Target, a response regulatory domain-containing protein from Bradyrhizobium: MSVSTTPPRLSSPLTGRRILVVEDEYFLADDIGKALRALGAEIAGPVGHIEDAVEMLHDGGVLDAAVLDVNIRAKPIFPVARELRARQVPFVFTTGYDRISIEPEFQDVPIWEKPIDIVAMVQNLASLVDGQPSSPQPSSPERAAPAG

Starting nanobody, numbered sequentially along the chain: QVQLQESGGGLVAAGGSLRLSCAASGNPISSYNVGWYRQAPGKERELVASITRSGGTAYADSVKGRFTISRDNAKNTVYLAMASLKPEDTAVYYCAASRIIYYSGNGWIVGSADYWGQGTQVTVSS

Backbone model:
Amino acid sequence: MSVSTTPPRLSSPLTGRRILVVEDEYFLADDIGKALRALGAEIAGPVGHIEDAVEMLHDGGVLDAAVLDVNIRAKPIFPVARELRARQVPFVFTTGYDRISIEPEFQDVPIWEKPIDIVAMVQNLASLVDGQPSSPQPSSPERAAPAG
Amino acid sequence: QVQLQESGGGLVAAGGSLRLSCAASGNPISSYNVGWYRQAPGKERELVASITRSGGTAYADSVKGRFTISRDNAKNTVYLAMASLKPEDTAVYYCAASRIIYYSGNGWIVGSADYWGQGTQVTVSS
């Protein structure tokens, strides 16, 4: 018996994917997690401290993408971002009211300012996981409309 | 989704002022971060000012102190007030909108969200 016709709406773009969420605001982390699970994802975390995020990186589970809050209170998120980049794991940043500087090496990373359109953010992350360039890779600003 | 239309350009003497408008339709401008860009003849397009959904602003060094970006969500419009204009400010000015921003080290960039206006010419005579 093959899967004839039916259901098809059950395929979710993050099925089988494991997504790290680093966010110290409980309700936001919960909402992001729910939105990612609605796309089929398994959640690593959520964690609210950099040290826990580092531990998740070191515990050997495969990570397919990450959502990283740059405003985590105690330490910069950038060592975590650097490790993910070294593993070729795509990620996005979220940021709060502080316009903190993003280190130059992350100028190609999408940034979502709070309050976040969570549905739009998780769909953007899903496209990054599929290996589709969601945006200009190297310095797209000068090529703001690469070809329609 | 969102459509953008610039207006307010024209010819102005050096030292003068203009205010550009970026009017949105289709979707509320309040849902978007907006950047003003300019492109002078023979030059690459450059970001001159940006404003986030929350009202945070950033400016290129070449216009800081002379240009002011602002948003009026009730009128669905973003403005660029330009003062102390110089001949070097002559360019076509574009507004662009995105839900995603990137930080270039020099300012906020409207990324892959491809909503651009048609441009308005500003010419500053010496």

All structures and binding effects here came from computational prediction, and none was measured.

## Round 1: CDR3

The nanobody mutations Y102K and I109L were predicted to weaken binding sharply against the starting design, which remained the reference. Y102 had rested against target D108, V109 and P110, while I109 had no stable partner. Lysine may have covered that patch less well than an aromatic ring, but the variant could not be placed reliably, so its contacts were unknown.

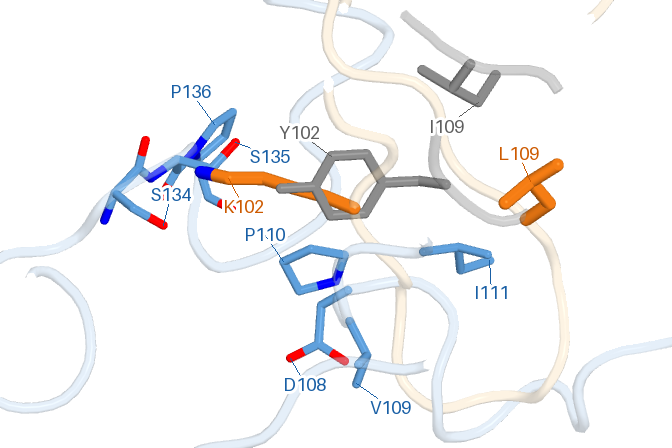
Y102K and I109L laid onto the earlier pose near target D108, V109 and P110, with old side chains gray, new ones orange and target residues blue. These views use one predicted model apiece and draw its polar contacts as dashes; some don't hold up in repeat predictions, and the text doesn't count them.

## Round 2: CDR2 and CDR3

With S54F and R99H, computed binding went down. Binder S54 had hydrogen-bonded to target R99 and E113, and binder R99 had lain against target W112 while forming a salt bridge with D117. Phenylalanine lacks a hydroxyl, and histidine is shorter than arginine and mostly neutral. Either change could have mattered, and the pose was too uncertain to tell.

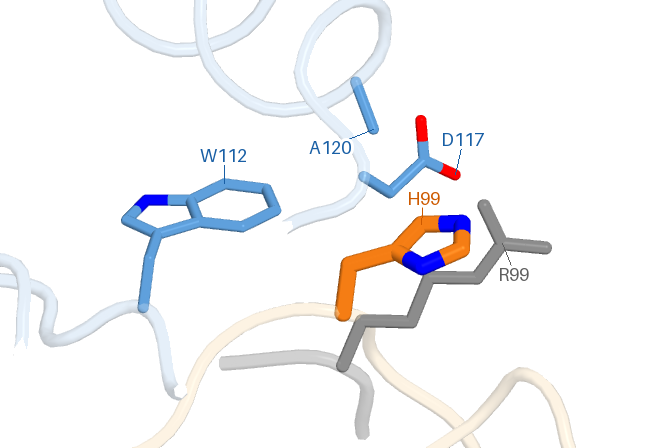
R99H beside target W112, D117 and A120.

## Round 3: CDR3

S104F with S112R made a much poorer predicted binder. The backbone of binder S104 had hydrogen-bonded to target Q107, and S112 had met the target's C-terminal tail at S134 and S135. Both replacements added bulk, but no dependable pose emerged to show whether crowding was the cause.

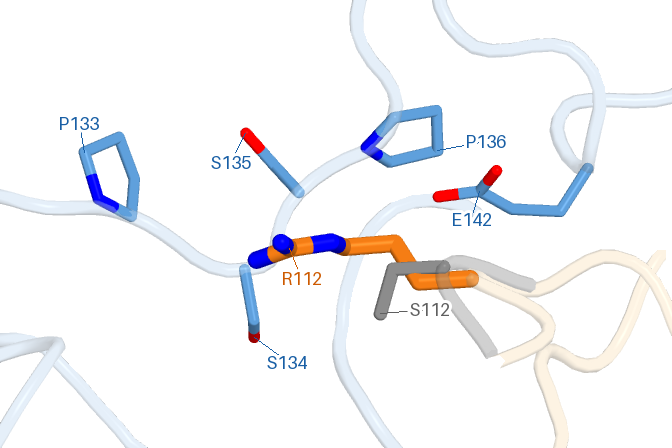
S112R near target residues P133 to P136 and E142.

## Round 4: CDR2 and CDR3

Computed binding fell steeply with S54P and I109G. Proline removed the hydroxyl and backbone NH at binder position 54, where serine had bonded to target R99 and E113. Glycine replaced a residue with no lasting target contact, though it may have loosened CDR3. Without a trustworthy pose, both explanations stayed tentative.

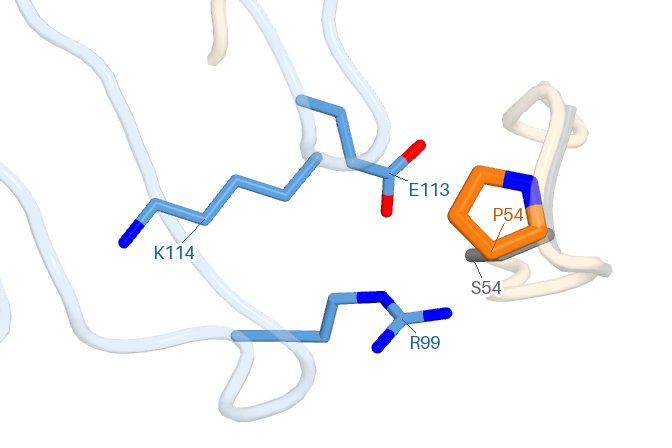
S54P laid onto the earlier pose beside target R99, E113 and K114.

## Round 5: CDR2 and CDR3

T52N, I100T and I101Y together were predicted to weaken binding greatly. Binder T52 had only grazed target R99 and E113, but I100 had packed against P110 and W112, and I101 had paired backbone to backbone with I111. A smaller, polar threonine and a larger tyrosine may have disturbed that fit along the target strand. The variant's placement was unresolved.

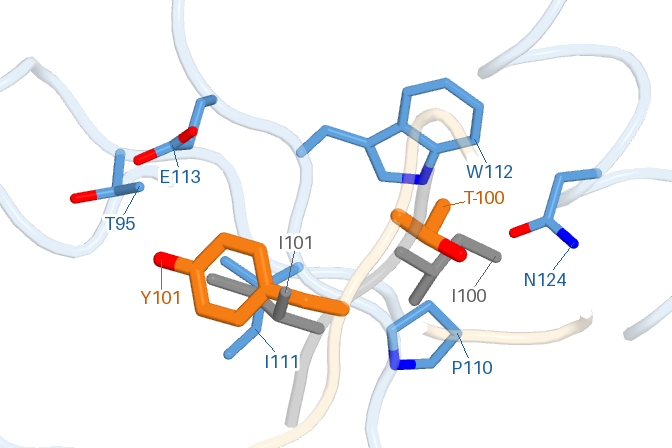
I101Y and I100T near target P110, I111, W112 and E113.

## Round 6: CDR2 and CDR3

G55K and I109W together were predicted to strengthen binding greatly. Binder position 55 had no consistent target contact before or after, whereas W109 reached P146 in the target's tail, which isoleucine had not. Tryptophan's broad ring is a good surface for proline to lie on. The pose also shifted, and binder S104 gained packing and a hydrogen bond with target Q107. The benefit could not be assigned to either mutation alone, and both were carried into the new reference.

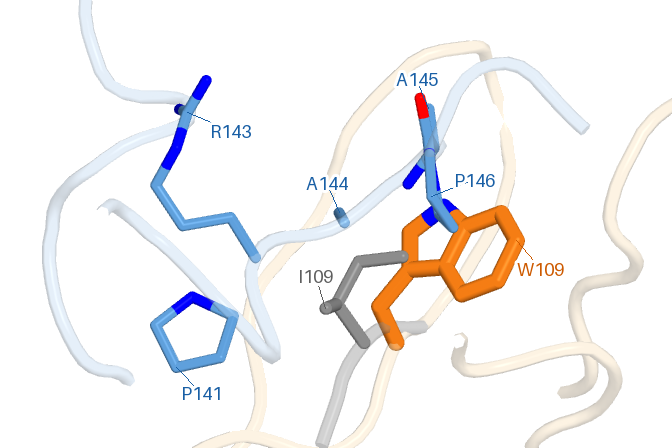
I109W beside the target tail, including A144, A145 and P146.

## Round 7: CDR2 and CDR3

S54Q with W109I gave a far poorer predicted binder than the new reference. Binder Q54 leaned on target Y97 and E113 but lacked serine's hydrogen bonds, and I109 lost the contact with P146. In the shifted pose, binder T52 gained a hydrogen bond to target E113, while S104 lost what it had gained at Q107. This fitted a useful role for W109, although the change at 54 confounded the comparison.

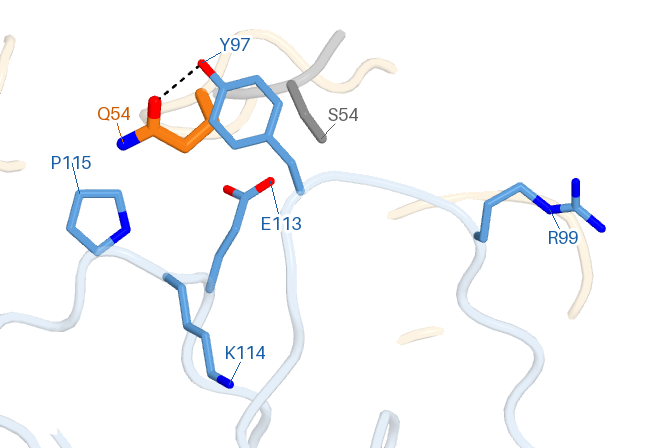
S54Q near target Y97, R99 and E113.

## Round 8: CDR2 and CDR3

Computed binding dropped a long way with S54G, S98P and W109L. Glycine deleted the binder hydroxyl near target R99 and E113, and leucine replaced the ring that had lain on P146. Binder S98 had no regular target partner, but proline could have bent the base of CDR3. No credible pose was available to test these ideas.

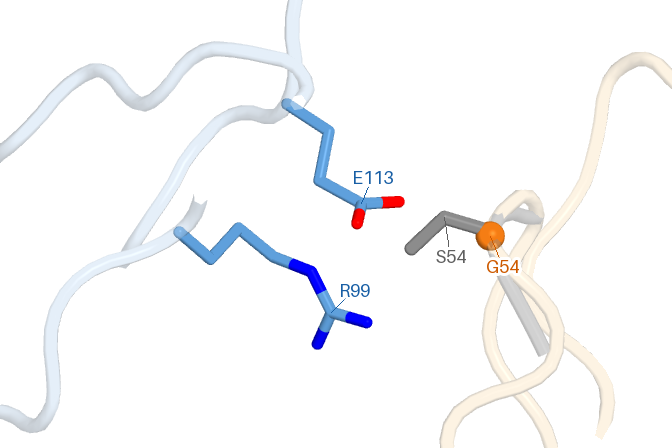
S54G laid onto the earlier pose beside target R99 and E113.

## Round 9: CDR3

The combination of I100F, I101R and G111R was predicted to weaken binding substantially. Binder F100 kept the packing on target P110 and W112. R101 retained the backbone pairing with I111 and formed salt bridges with D98 and E113, but no longer packed on I111. Binder R111 added a hydrogen bond to the target Q107 backbone, while S54 lost its bond to target R99. The new polar contacts may not have repaid the lost packing and the cost of stripping water from charged groups.

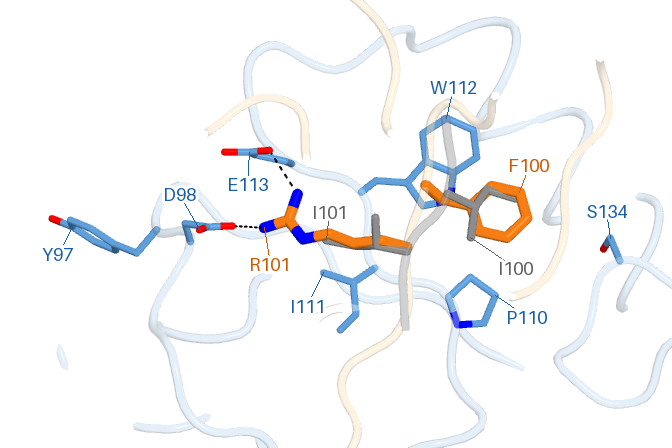
I101R and I100F among target D98, P110, I111, W112 and E113.

## Round 10: CDR2 and CDR3

With R53K, S104R and S112N, computed binding went up. Binder K53 kept arginine's hydrogen bonds to the backbone of target E113 and P115. It also packed on E113 and bonded to it through its own backbone, as S54 now did too. R104 lay against target Q107 without serine's hydrogen bond, and N112 lost a faint contact with E142. The closer fit of CDR2 around E113 was a plausible cause, though no mutation was tested alone. All three joined the reference.

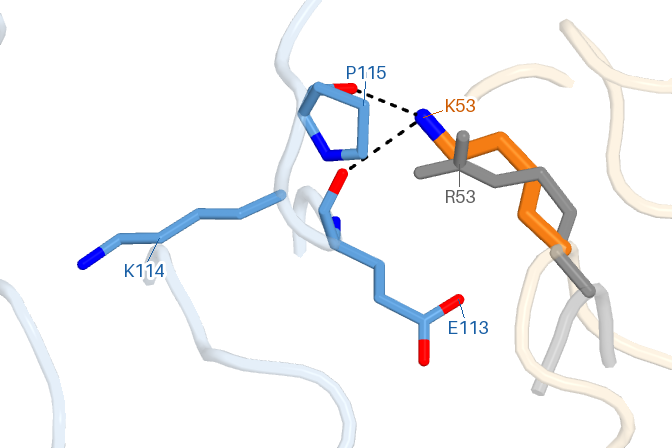
R53K beside target E113, K114 and P115.

## Round 11: CDR2 and CDR3

T52V and Y103D produced a much poorer predicted binder. Valine resembles threonine in shape but has no hydroxyl, and binder position 52 lost its hydrogen bond to target E113. Y103 had covered target S101 and I102, whereas D103 touched only I102, adding a bond to its backbone. As the pose moved, binder K55 found the backbone of target G96 and D98, but K53 lost its bonds to E113 and P115. CDR2 appeared to have traded away a better anchorage.

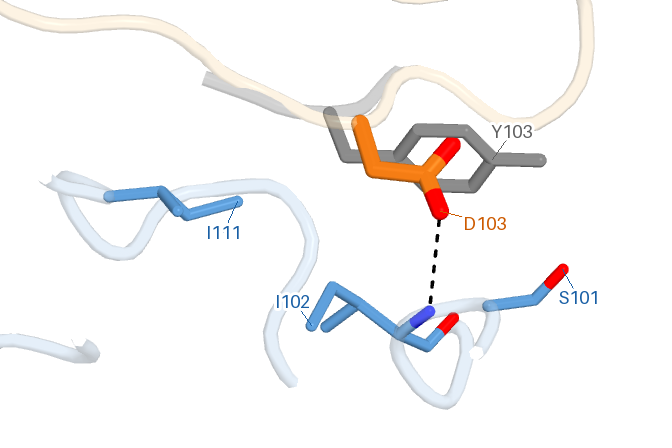
Y103D near target S101, I102 and I111.

## Round 12: CDR2 and CDR3

Computed binding declined markedly with G56A, R104N and W109L. Binder A56, like glycine, only brushed target R99. N104 exchanged packing on target Q107 for a backbone hydrogen bond, and L109 lost tryptophan's by now marginal contact with A144. These local changes seemed too modest to explain the drop. However, the pose shifted, and the backbones of binder K53 and S54 both let go of target E113, which may have mattered more.

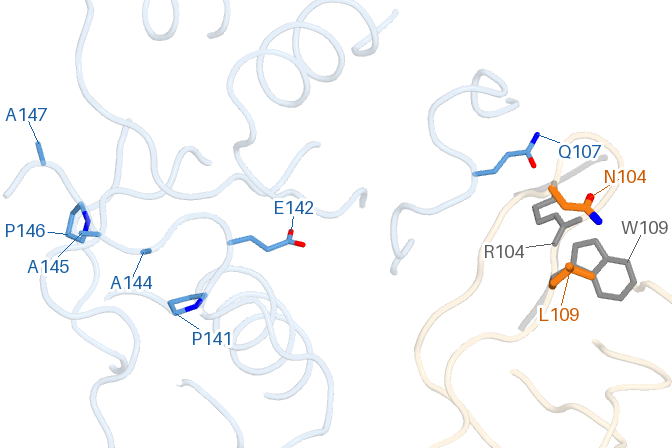
R104N and W109L near target Q107 and the tail around A144.

## Round 13: CDR3

R99S and I101L left predicted binding essentially unchanged. Binder S99 still touched target W112 but no longer reached A120. L101 preserved the backbone pairing with I111 without isoleucine's side-chain packing. The pose adjusted so that binder W108 gained contacts with target T95 and I102, perhaps offsetting those losses and the loss of S54's contact with Y97. Neither mutation was carried forward.

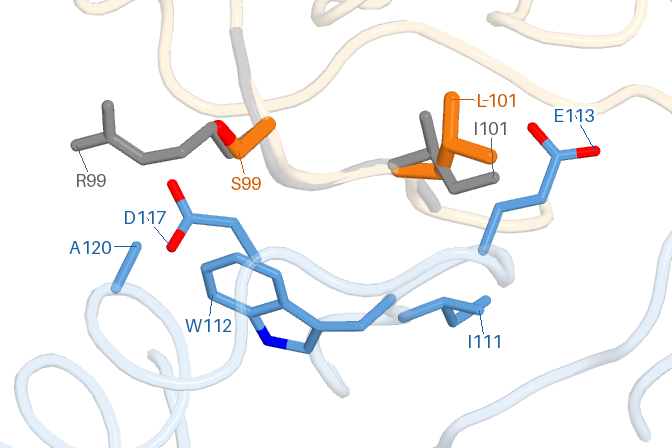
I101L and R99S beside target I111, W112, E113 and A120.

## Round 14: CDR2 and CDR3

S54P with Y102F was predicted to weaken binding severely. Binder F102 covered target D108, V109 and P110 just as tyrosine had. P54 sat against target R99 and E113 but lacked both the side-chain and backbone hydrogen bonds that serine had made to E113, making it the likelier cause. In the altered pose, binder R104 bonded to the target Q107 backbone and W108 touched I102, apparently without making up the difference.

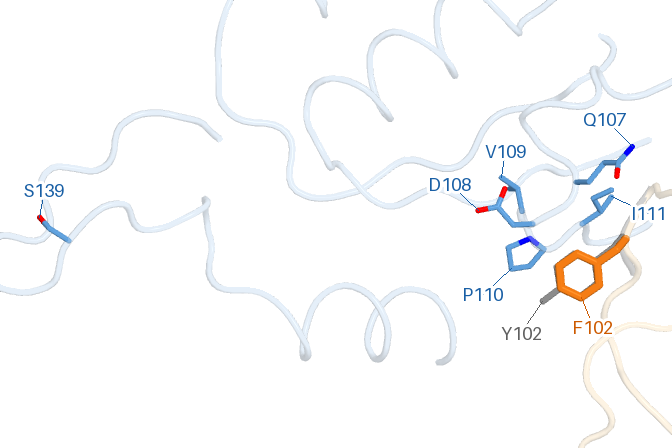
Y102F against target D108, V109 and P110.

## Round 15: CDR3

Computed binding went far down with I100T, I101P and Y102F. Threonine offered less nonpolar surface to target P110 and W112, and proline lacked the NH normally used in backbone pairing like that between binder I101 and target I111. The Y102F change had preserved its contacts in round 14, so the other two were the stronger suspects, although the pose was too doubtful to confirm this.

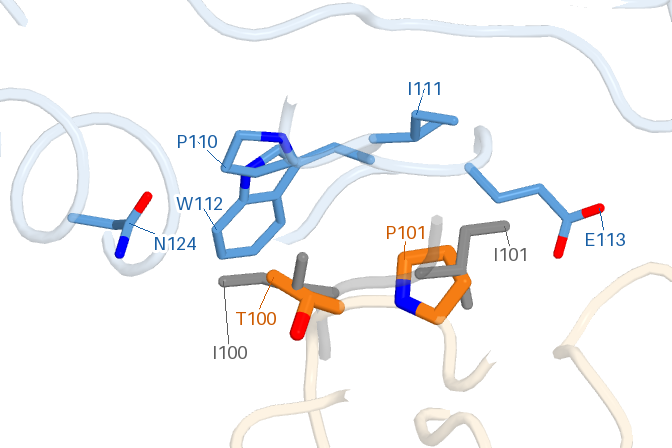
I100T and I101P laid onto the earlier pose near target P110, I111 and W112.

## What the predictions favored

The best design came from round 10 and carried R53K, G55K, S104R, I109W and S112N. It was a far better predicted binder than the start, with a confidently modelled interface.

Final nanobody: QVQLQESGGGLVAAGGSLRLSCAASGNPISSYNVGWYRQAPGKERELVASITKSKGTAYADSVKGRFTISRDNAKNTVYLAMASLKPEDTAVYYCAASRIIYYRGNGWWVGNADYWGQGTQVTVSS

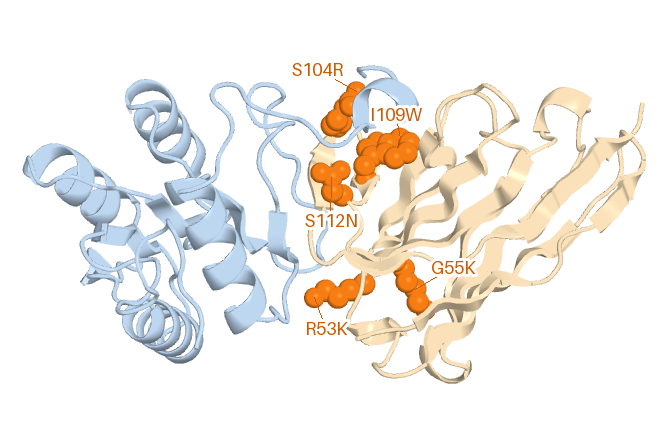
The final complex, with the target pale blue, the binder pale orange and side chains that differ from the start as orange spheres.

The predictions favored a CDR3 lying along the target strand, with a backbone at binder position 101 able to pair with target I111. Isoleucine served there, and leucine was tolerated alongside R99S. Around it, the favored pattern was hydrophobic I100 on target P110 and W112, aromatic residues at 102 and 103 over target D108 to P110 and S101 to I102, and binder W108 against target R99 and I111. Binder R104 rested on Q107, while arginine at binder position 99 appeared replaceable.

In CDR2, they favored hydrogen bonding around target E113, with small hydroxyl side chains at binder positions 52 and 54 and lysine at 53 also reaching the P115 backbone. Every variant that replaced S54 or W109 was a poorer predicted binder, although W109's contact with the target tail ended up slight.

Because mutations always came in groups, these preferences remained inferences. The changes to avoid were proline at binder positions 54 or 101, loss of the CDR2 hydroxyls, and polar or charged replacements along positions 100 to 103, even where they added salt bridges.